Scientist: What is the target?

Colleague: A putative group I salivary lipocalin from Rhipicephalus ticks, possibly just one domain of it. The site is a face of beta strands and nearby loops.

Scientist: The target sequence is MCNLKVLYFMGIIVLINGISLDNLKSALTTHRQKFWTRFRSFNVATKGHKHECIYAEVRPMSAHEYIYLQHYEVASKWHSNLFYATVLPPRKGGNGPIMRVSSKRGAQGVDYMLLFWDATEHCALFTRIYKGQRHCEMHVWQDHVAGHVPRCQLAYKAFCSGLQEFPIYTRQCRP

The starting binder, a 64-residue minibinder, is KKFTARQLALLRFLIRLFNDDDDDDSSSSSDDDDDDRFTLNFLKRLVRKKFKSDDDDDDALDNL

Folding the sequences together gives this model.
């Protein structure tokens, strides 16, 4: 039988120490750039057309609230949705802090748990529930979105094992 | 079309937040391709869309 205490001690201590509310705030503080969805484990479609070139413009409102202005392309037309993001500490028993994106300030919405943030590659790995199932999204800031993000890719393989990767950003995305 | 008081308050807030006019123009980017699309007309459409119907507040979340 494997020594689960050794793996638990090494793996869980690294995870607990590496992802904090301050890490999430740091991931969201690069203002005036587009925060792209590079790829994710699911697609959203409107009338049979996939949503592509998805990004957000994020602006702080207060210590824990942000404007989250989403943009995306469907059938060669751009759309925008104004959302609000609230950052929350990890849930009891949870592994990472939460970015709660809602349509109204203070309302319930979609919870994105930050699993990994790389300050050098400018990429963030989130997990969320979509249509009742756990999914993952890799978000990358504009200044790195077209490049290689090997550490974040390894994190995706580690945290999101068995989930697909559907490209959302391509070099053809021109907002 | 006229904006309600609530829509005007949101519009004024978004104008301040996205169109920071603290532009010292000392080395501001001269020719940029990043048209932020935060023109007054865009922000007006965004605000109207936000309150277009009687507050169906969760439909847009399906697009996340």
């Amino acid at each position: 039988m494997c020594n689960l205490k050794v793996l638990y001690f090494m793996g869980i201590i690294v995870l607990i120490n590496g992802i904090s509310l301050d890490n999430l705030k740091s991931a969201l503080t690069t203002h005036r750039q587009k925060f792209w969805t590079r790829f994710r484990s699911f697609n959203v479609a409107t009338k049979g057309h996939k949503h592509e070139c998805i990004y957000a413009e994020v602006r702080p409102m207060s210590a824990h609230e942000y404007i989250y202005l989403q943009h995306y392309e469907v059938a060669s037309k751009w759309h925008s949705n104004l959302f609000y993001a609230t950052v929350l500490p990890p849930r009891k028993g949870g592994n990472g802090p939460i970015m709660r994106v809602s349509s109204k300030r203070g309302a319930q919405g979609v919870d994105y748990m930050l699993l990994f943030w790389d300050a050098t590659e400018h990429c963030a790995l989130f997990t969320r529930i979509y249509k009742g199932q756990r999914h993952c999204e890799m978000h990358v800031w504009q200044d790195h979105v077209a490049g290689h993000v090997p550490r974040c890719q390894l994190a995706y393989k580690a945290f999101c094992s068995g989930l697909q990767e559907f490209p959302i950003y391509t070099r053809q995305c021109r907002p | 079309k006229k904006f309600t008081a609530r829509q005007l308050a949101l519009l004024r807030f978004l104008i301040r937040l996205f169109n920071d006019d603290d532009d010292d123009d000392s080395s501001s980017s001269s020719d940029d391709d990043d048209d932020d699309r935060f023109t007054l007309n865009f922000l007006k459409r965004l605000v109207r869309k936000k309150f277009k119907s009687d507050d169906d507040d969760d439909d847009a979340l399906d697009n996340l």

How are variants judged?

Colleague: Against the reference, the best design so far. All structures and outcomes are computed, with no experiment to confirm them.

Scientist: What do Leu17Asp and Leu46Thr do in the binder?

Colleague: Predicted binding is weaker. Leu17, in helix 1, rests against the target's Arg59 and Ile67, and Leu46, in helix 4, against its Leu69. The variant has no reliable placement. Losing nonpolar surface may be why, though either change could be responsible.

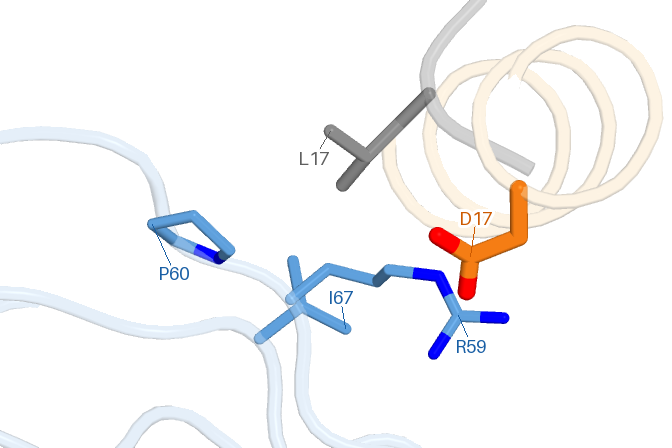
Leu17Asp near the target's Arg59, Pro60 and Ile67, with the old side chain gray, the new one orange and target residues blue. These views use one predicted model apiece and draw its polar contacts as dashes; only those that persist from model to model count as bonds in the text.

Scientist: And Ala5Pro, Asp20Gly and Phe38Tyr?

Colleague: Predicted binding is stronger, so this becomes the reference. Positions 5 and 20 make no lasting target contact. In a binder loop, Tyr38 keeps phenylalanine's packing on the target's Glu57 and Leu69, and adds packing and a hydrogen bond with His71. The new hydroxyl plausibly helps, but its effect isn't isolated.

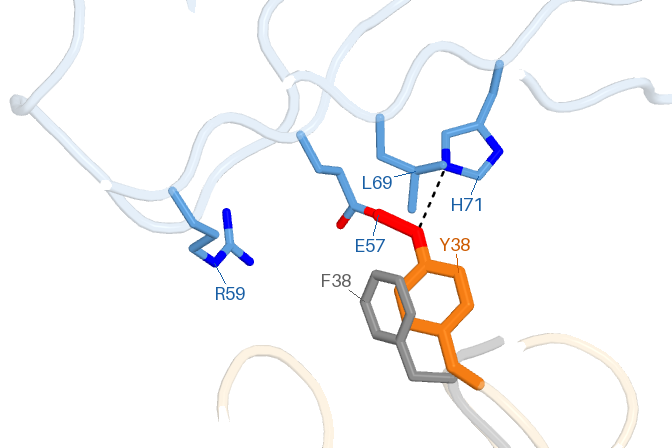
Phe38Tyr with the target's Glu57, Arg59, Leu69 and His71.

Scientist: What about Asn63Ser, in helix 5?

Colleague: It strengthens predicted binding and is carried forward. Both residues touch the target's Tyr72 and bond to Gln70 through their backbone. Serine gives up packing on His51 and a hydrogen bond to Tyr72, but gains bonds to Gln70 and Asn81. Its shorter side chain seems to suit these polar partners.

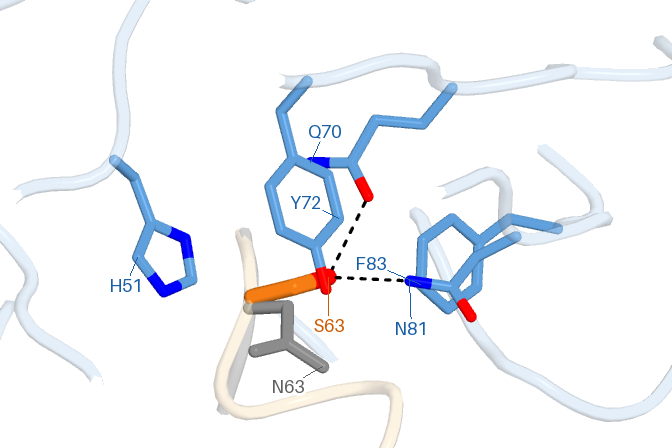
Asn63Ser among the target's His51, Gln70, Tyr72 and Asn81.

Scientist: Ser29Asp?

Colleague: Predicted binding is about the same, so the reference stays. Neither residue at this loop position steadily touches the target, leaving the added charge without a partner there.

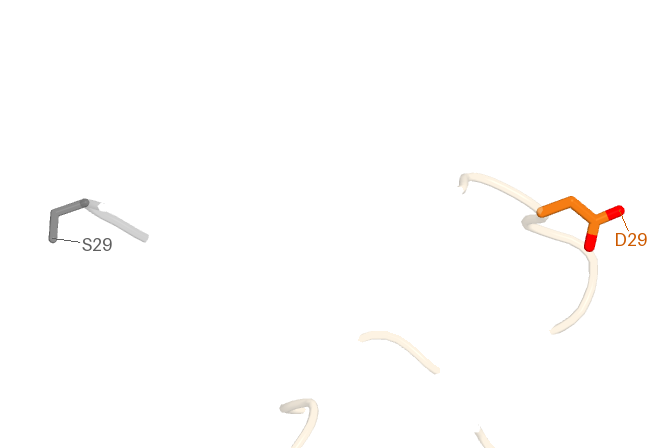
Ser29Asp, with no target residue close enough to draw.

Scientist: How does Asp32Met, in helix 3, fare?

Colleague: Predicted binding is much weaker. Asp32 has no stable target contact, yet the variant cannot be placed with confidence. The contacts don't explain this. A nonpolar residue in so acidic a stretch might alter the binder's own shape.

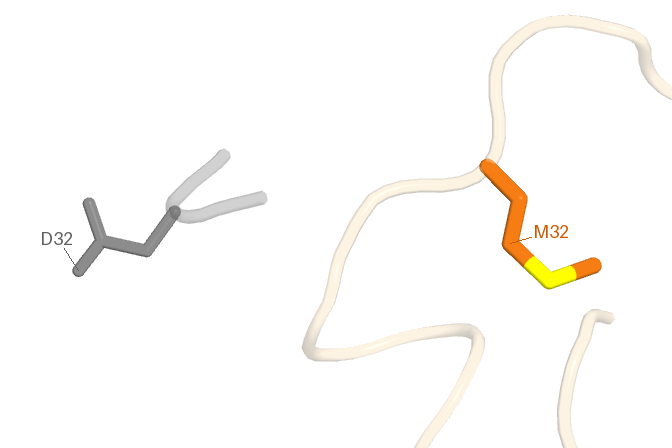
Asp32Met, with no target residue in drawing range.

Scientist: And Asp32Met together with Asp35Asn and Ser53Asp?

Colleague: That gives far weaker predicted binding. None of these positions holds a target contact before or after, but the interface shifts. The binder's Tyr38 loses the target's Glu57 and Leu69, while Leu17, Leu46 and Asp58 gain contacts with the target's Arg59, Leu82 and Ser103, respectively. The harm appears indirect.

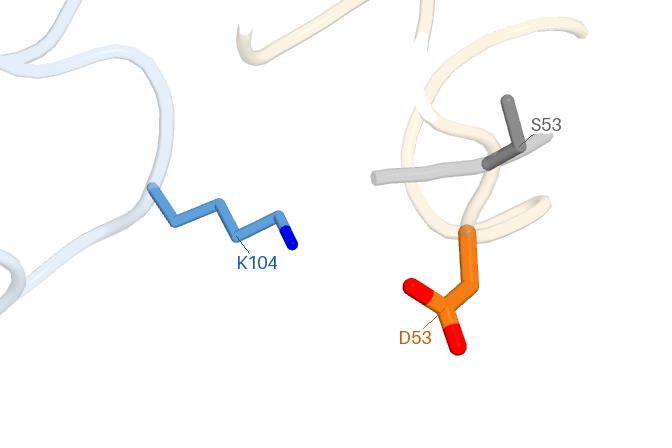
Ser53Asp near the target's Lys104.

Scientist: What about just Asp32Met and Ser53Asp?

Colleague: Much weaker binding is predicted. The original residues lie outside the interface, and no dependable pose emerges. Since Asp32Met is damaging alone, this says little about Ser53Asp.

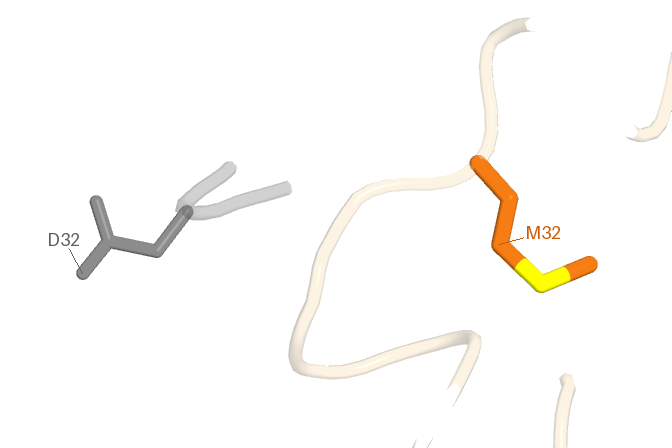
Asp32Met, with no target residue near enough to show.

Scientist: Asp25Leu, in helix 2?

Colleague: Predicted binding weakens sharply. Asp25 has no persistent target contact, and with leucine the binder's placement is uncertain. No lost contact accounts for it, though again a nonpolar side chain replaces an acidic one.

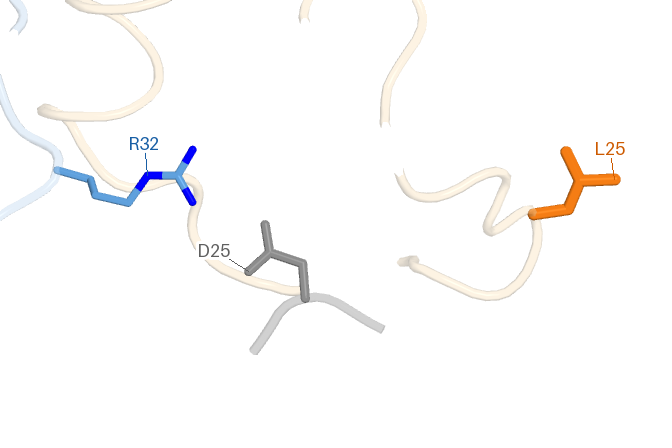
Asp25Leu near the target's Arg32.

Scientist: What does Leu61Glu do in helix 5?

Colleague: It makes predicted binding far weaker. Leucine lies against the target's Phe83 and Ser102. Glutamate hydrogen-bonds to Ser102 and Ser103 but leaves Phe83. Elsewhere, the binder's Phe13 loses the target's Ile67, and its Asp54 loses a salt bridge to Lys104. New polar bonds apparently cannot make up for nonpolar packing here.

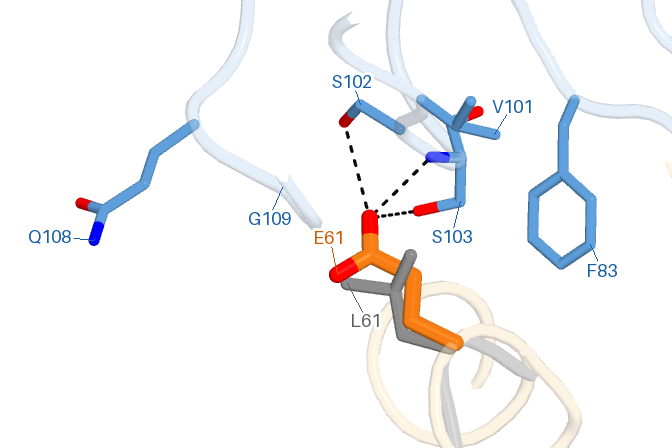
Leu61Glu with the target's Phe83, Val101, Ser102 and Ser103.

Scientist: Phe13Gln with Leu14Met?

Colleague: Predicted binding is much weaker for the pair. In helix 1, Phe13 covers the target's Met61 and Ile67, and Leu14 its Ile67 and Leu82. The variant has no trustworthy pose. Polar glutamine may suit this greasy patch poorly, but the methionine could also matter.

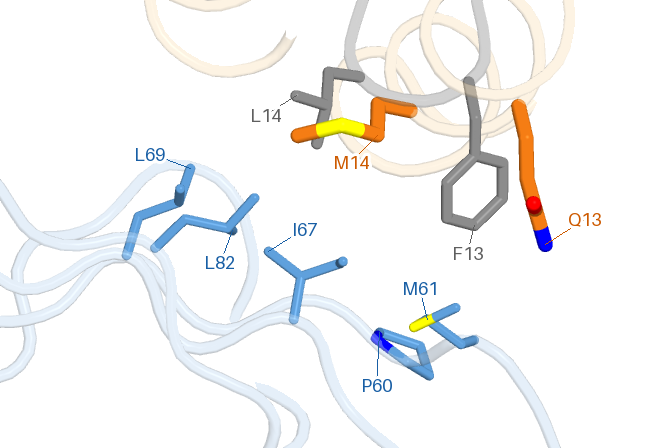
Phe13Gln and Leu14Met with the target's Met61, Ile67, Leu69 and Leu82.

Scientist: How about Lys50Arg, in helix 4?

Colleague: Far weaker predicted binding results. Lysine hydrogen-bonds to the backbone of the target's Leu82 and Ser103 and packs against Leu82 and Tyr84. Arginine keeps Ser103 and Tyr84 and reaches Lys104, but loses both Leu82 contacts. The charge is the same, so its broader tip probably fits less well.

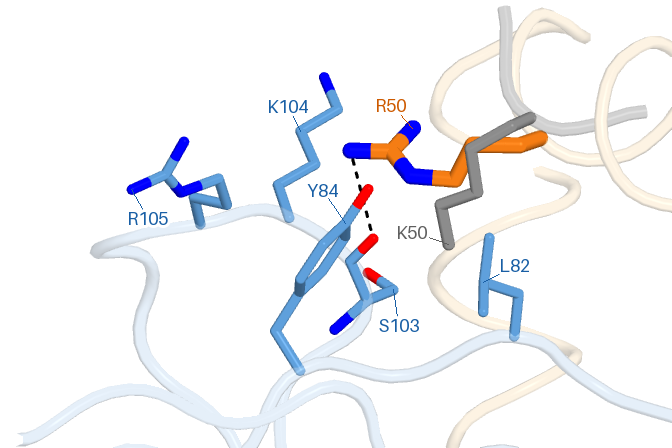
Lys50Arg with the target's Leu82, Tyr84, Ser103 and Lys104.

Scientist: And Phe13Met with Lys50Leu?

Colleague: Predicted binding is a great deal weaker. The model offers no firm placement, so the new contacts are unknown. Methionine could still pack where Phe13 meets the target's Met61 and Ile67, whereas leucine cannot donate Lys50's hydrogen bonds. That casts suspicion on Lys50Leu without settling it.

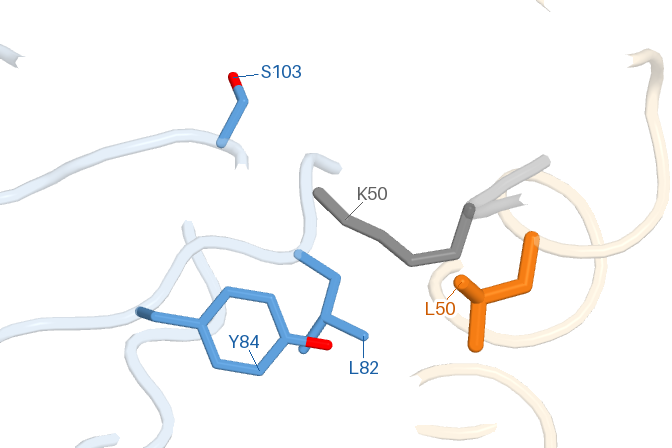
Lys50Leu near the target's Leu82, Tyr84 and Ser103.

Scientist: Phe13Met with Thr39Ser?

Colleague: Predicted binding grows stronger, making this the reference. Met13 keeps the target's Met61 but drops Ile67, and loop position 39 has no regular contact either way. The binder's Leu10 now packs on the target's Leu82, and Leu17 gains a backbone hydrogen bond to Arg59. Helix 1 may settle more favorably, though neither change can take sole credit. Methionine is tolerated here, which further implicates Lys50Leu in the previous variant.

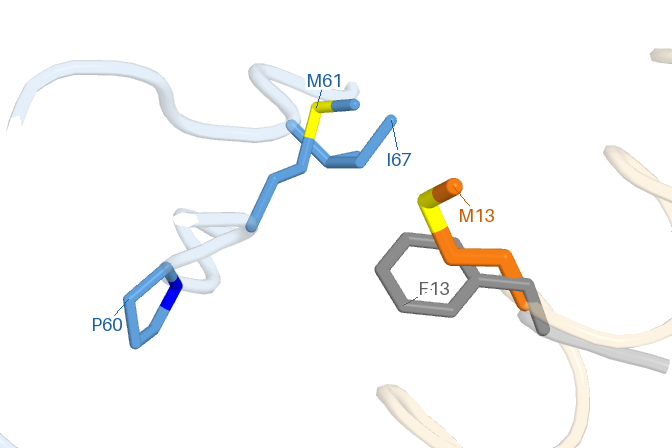
Phe13Met with the target's Pro60, Met61 and Ile67.

Scientist: What happens with Asp54Lys, in helix 5?

Colleague: Predicted binding hardly moves, and the reference stands. Aspartate's salt bridge to the target's Lys104 gives way to a glancing contact. The binder's Asp57 loses its backbone bond to the target's Ser103, while Leu17 gains one to Arg32. Either the salt bridge contributes little or the shifts offset each other.

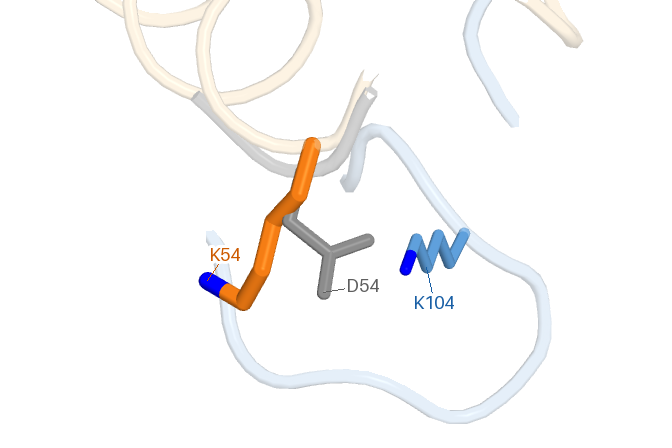
Asp54Lys near the target's Lys104.

Scientist: Arg6Lys and Arg45Lys?

Colleague: They leave predicted binding essentially unchanged and aren't kept. These positions, in helices 1 and 4, retain their positive charge and make no consistent target contact before or after.

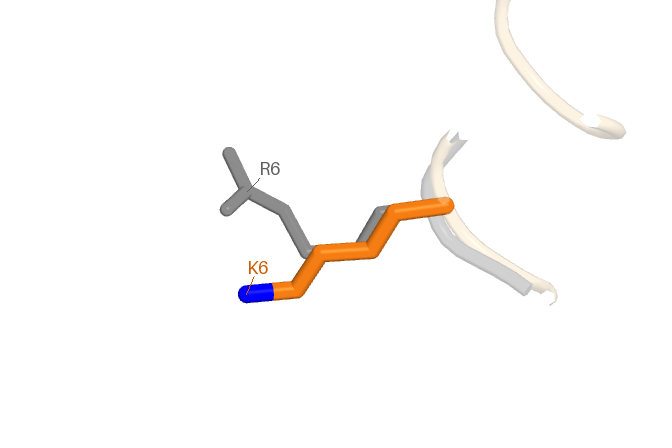
Arg6Lys, with no target residue close enough to appear.

Scientist: What about Asp32Met on the current reference?

Colleague: Once more, predicted binding is much weaker. The binder's Asp32 still has no steady target partner, and methionine again leaves the pose unresolved. The penalty holds on both references, unexplained by contacts.

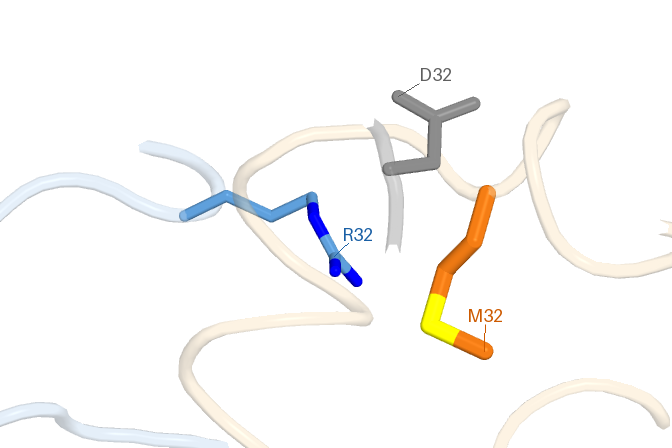
The binder's Asp32Met near the target's Arg32.

Scientist: And Leu61Tyr?

Colleague: It weakens predicted binding greatly. Leucine's packing on the target's Phe83 and Ser102 gives way to no credible pose. Tyrosine may be too bulky. Taken with glutamate, this suggests the spot needs a compact nonpolar side chain.

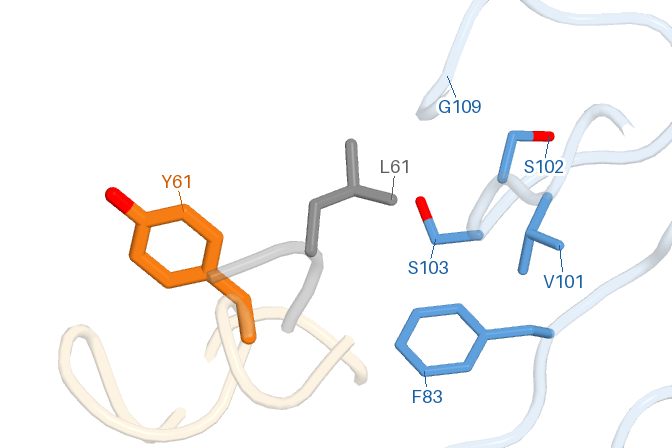
Leu61Tyr near the target's Phe83, Val101, Ser102 and Ser103.

Scientist: Which design is best overall?

Colleague: The one carrying Ala5Pro, Phe13Met, Asp20Gly, Phe38Tyr, Thr39Ser and Asn63Ser. Its predicted binding is far stronger than the starting design's, and its interface is modelled with confidence.

Its sequence is KKFTPRQLALLRMLIRLFNGDDDDDSSSSSDDDDDDRYSLNFLKRLVRKKFKSDDDDDDALDSL

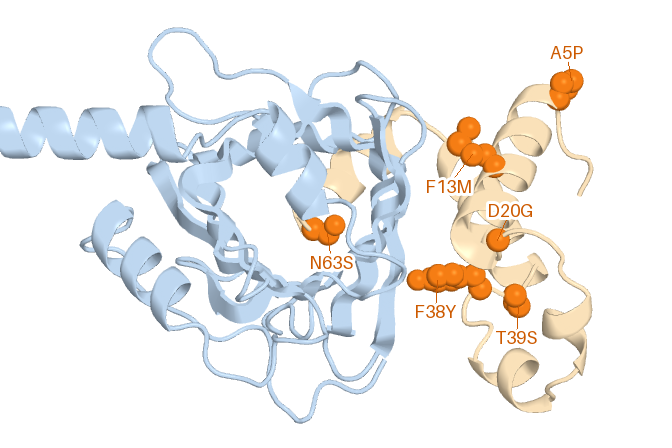
The final complex, with the target pale blue, the binder pale orange and side chains that differ from the start as orange spheres.

Scientist: So what does this target want from a binder?

Colleague: The predictions favor nonpolar cover for two patches. The binder's Leu10, Met13, Leu14, Leu17, Phe18 and Leu46 cover the target's Met61, Ile67, Leu69 and Leu82. Its Ala60, Leu61 and Leu64 gather around the target's Phe83, with leucine preferred at 61.

They also favor well-fitted polar groups: lysine at 50 for the backbone of the target's Leu82 and Ser103, a small serine at 63 for Gln70 and Asn81, and probably tyrosine at 38 for Glu57 and His71.

They argue against glutamate or tyrosine at 61, arginine and probably leucine at 50, and the polar substitutions tried within the first patch, though those came with other changes. They also disfavor nonpolar replacements for the binder's Asp25 and Asp32, even though neither steadily touches the target.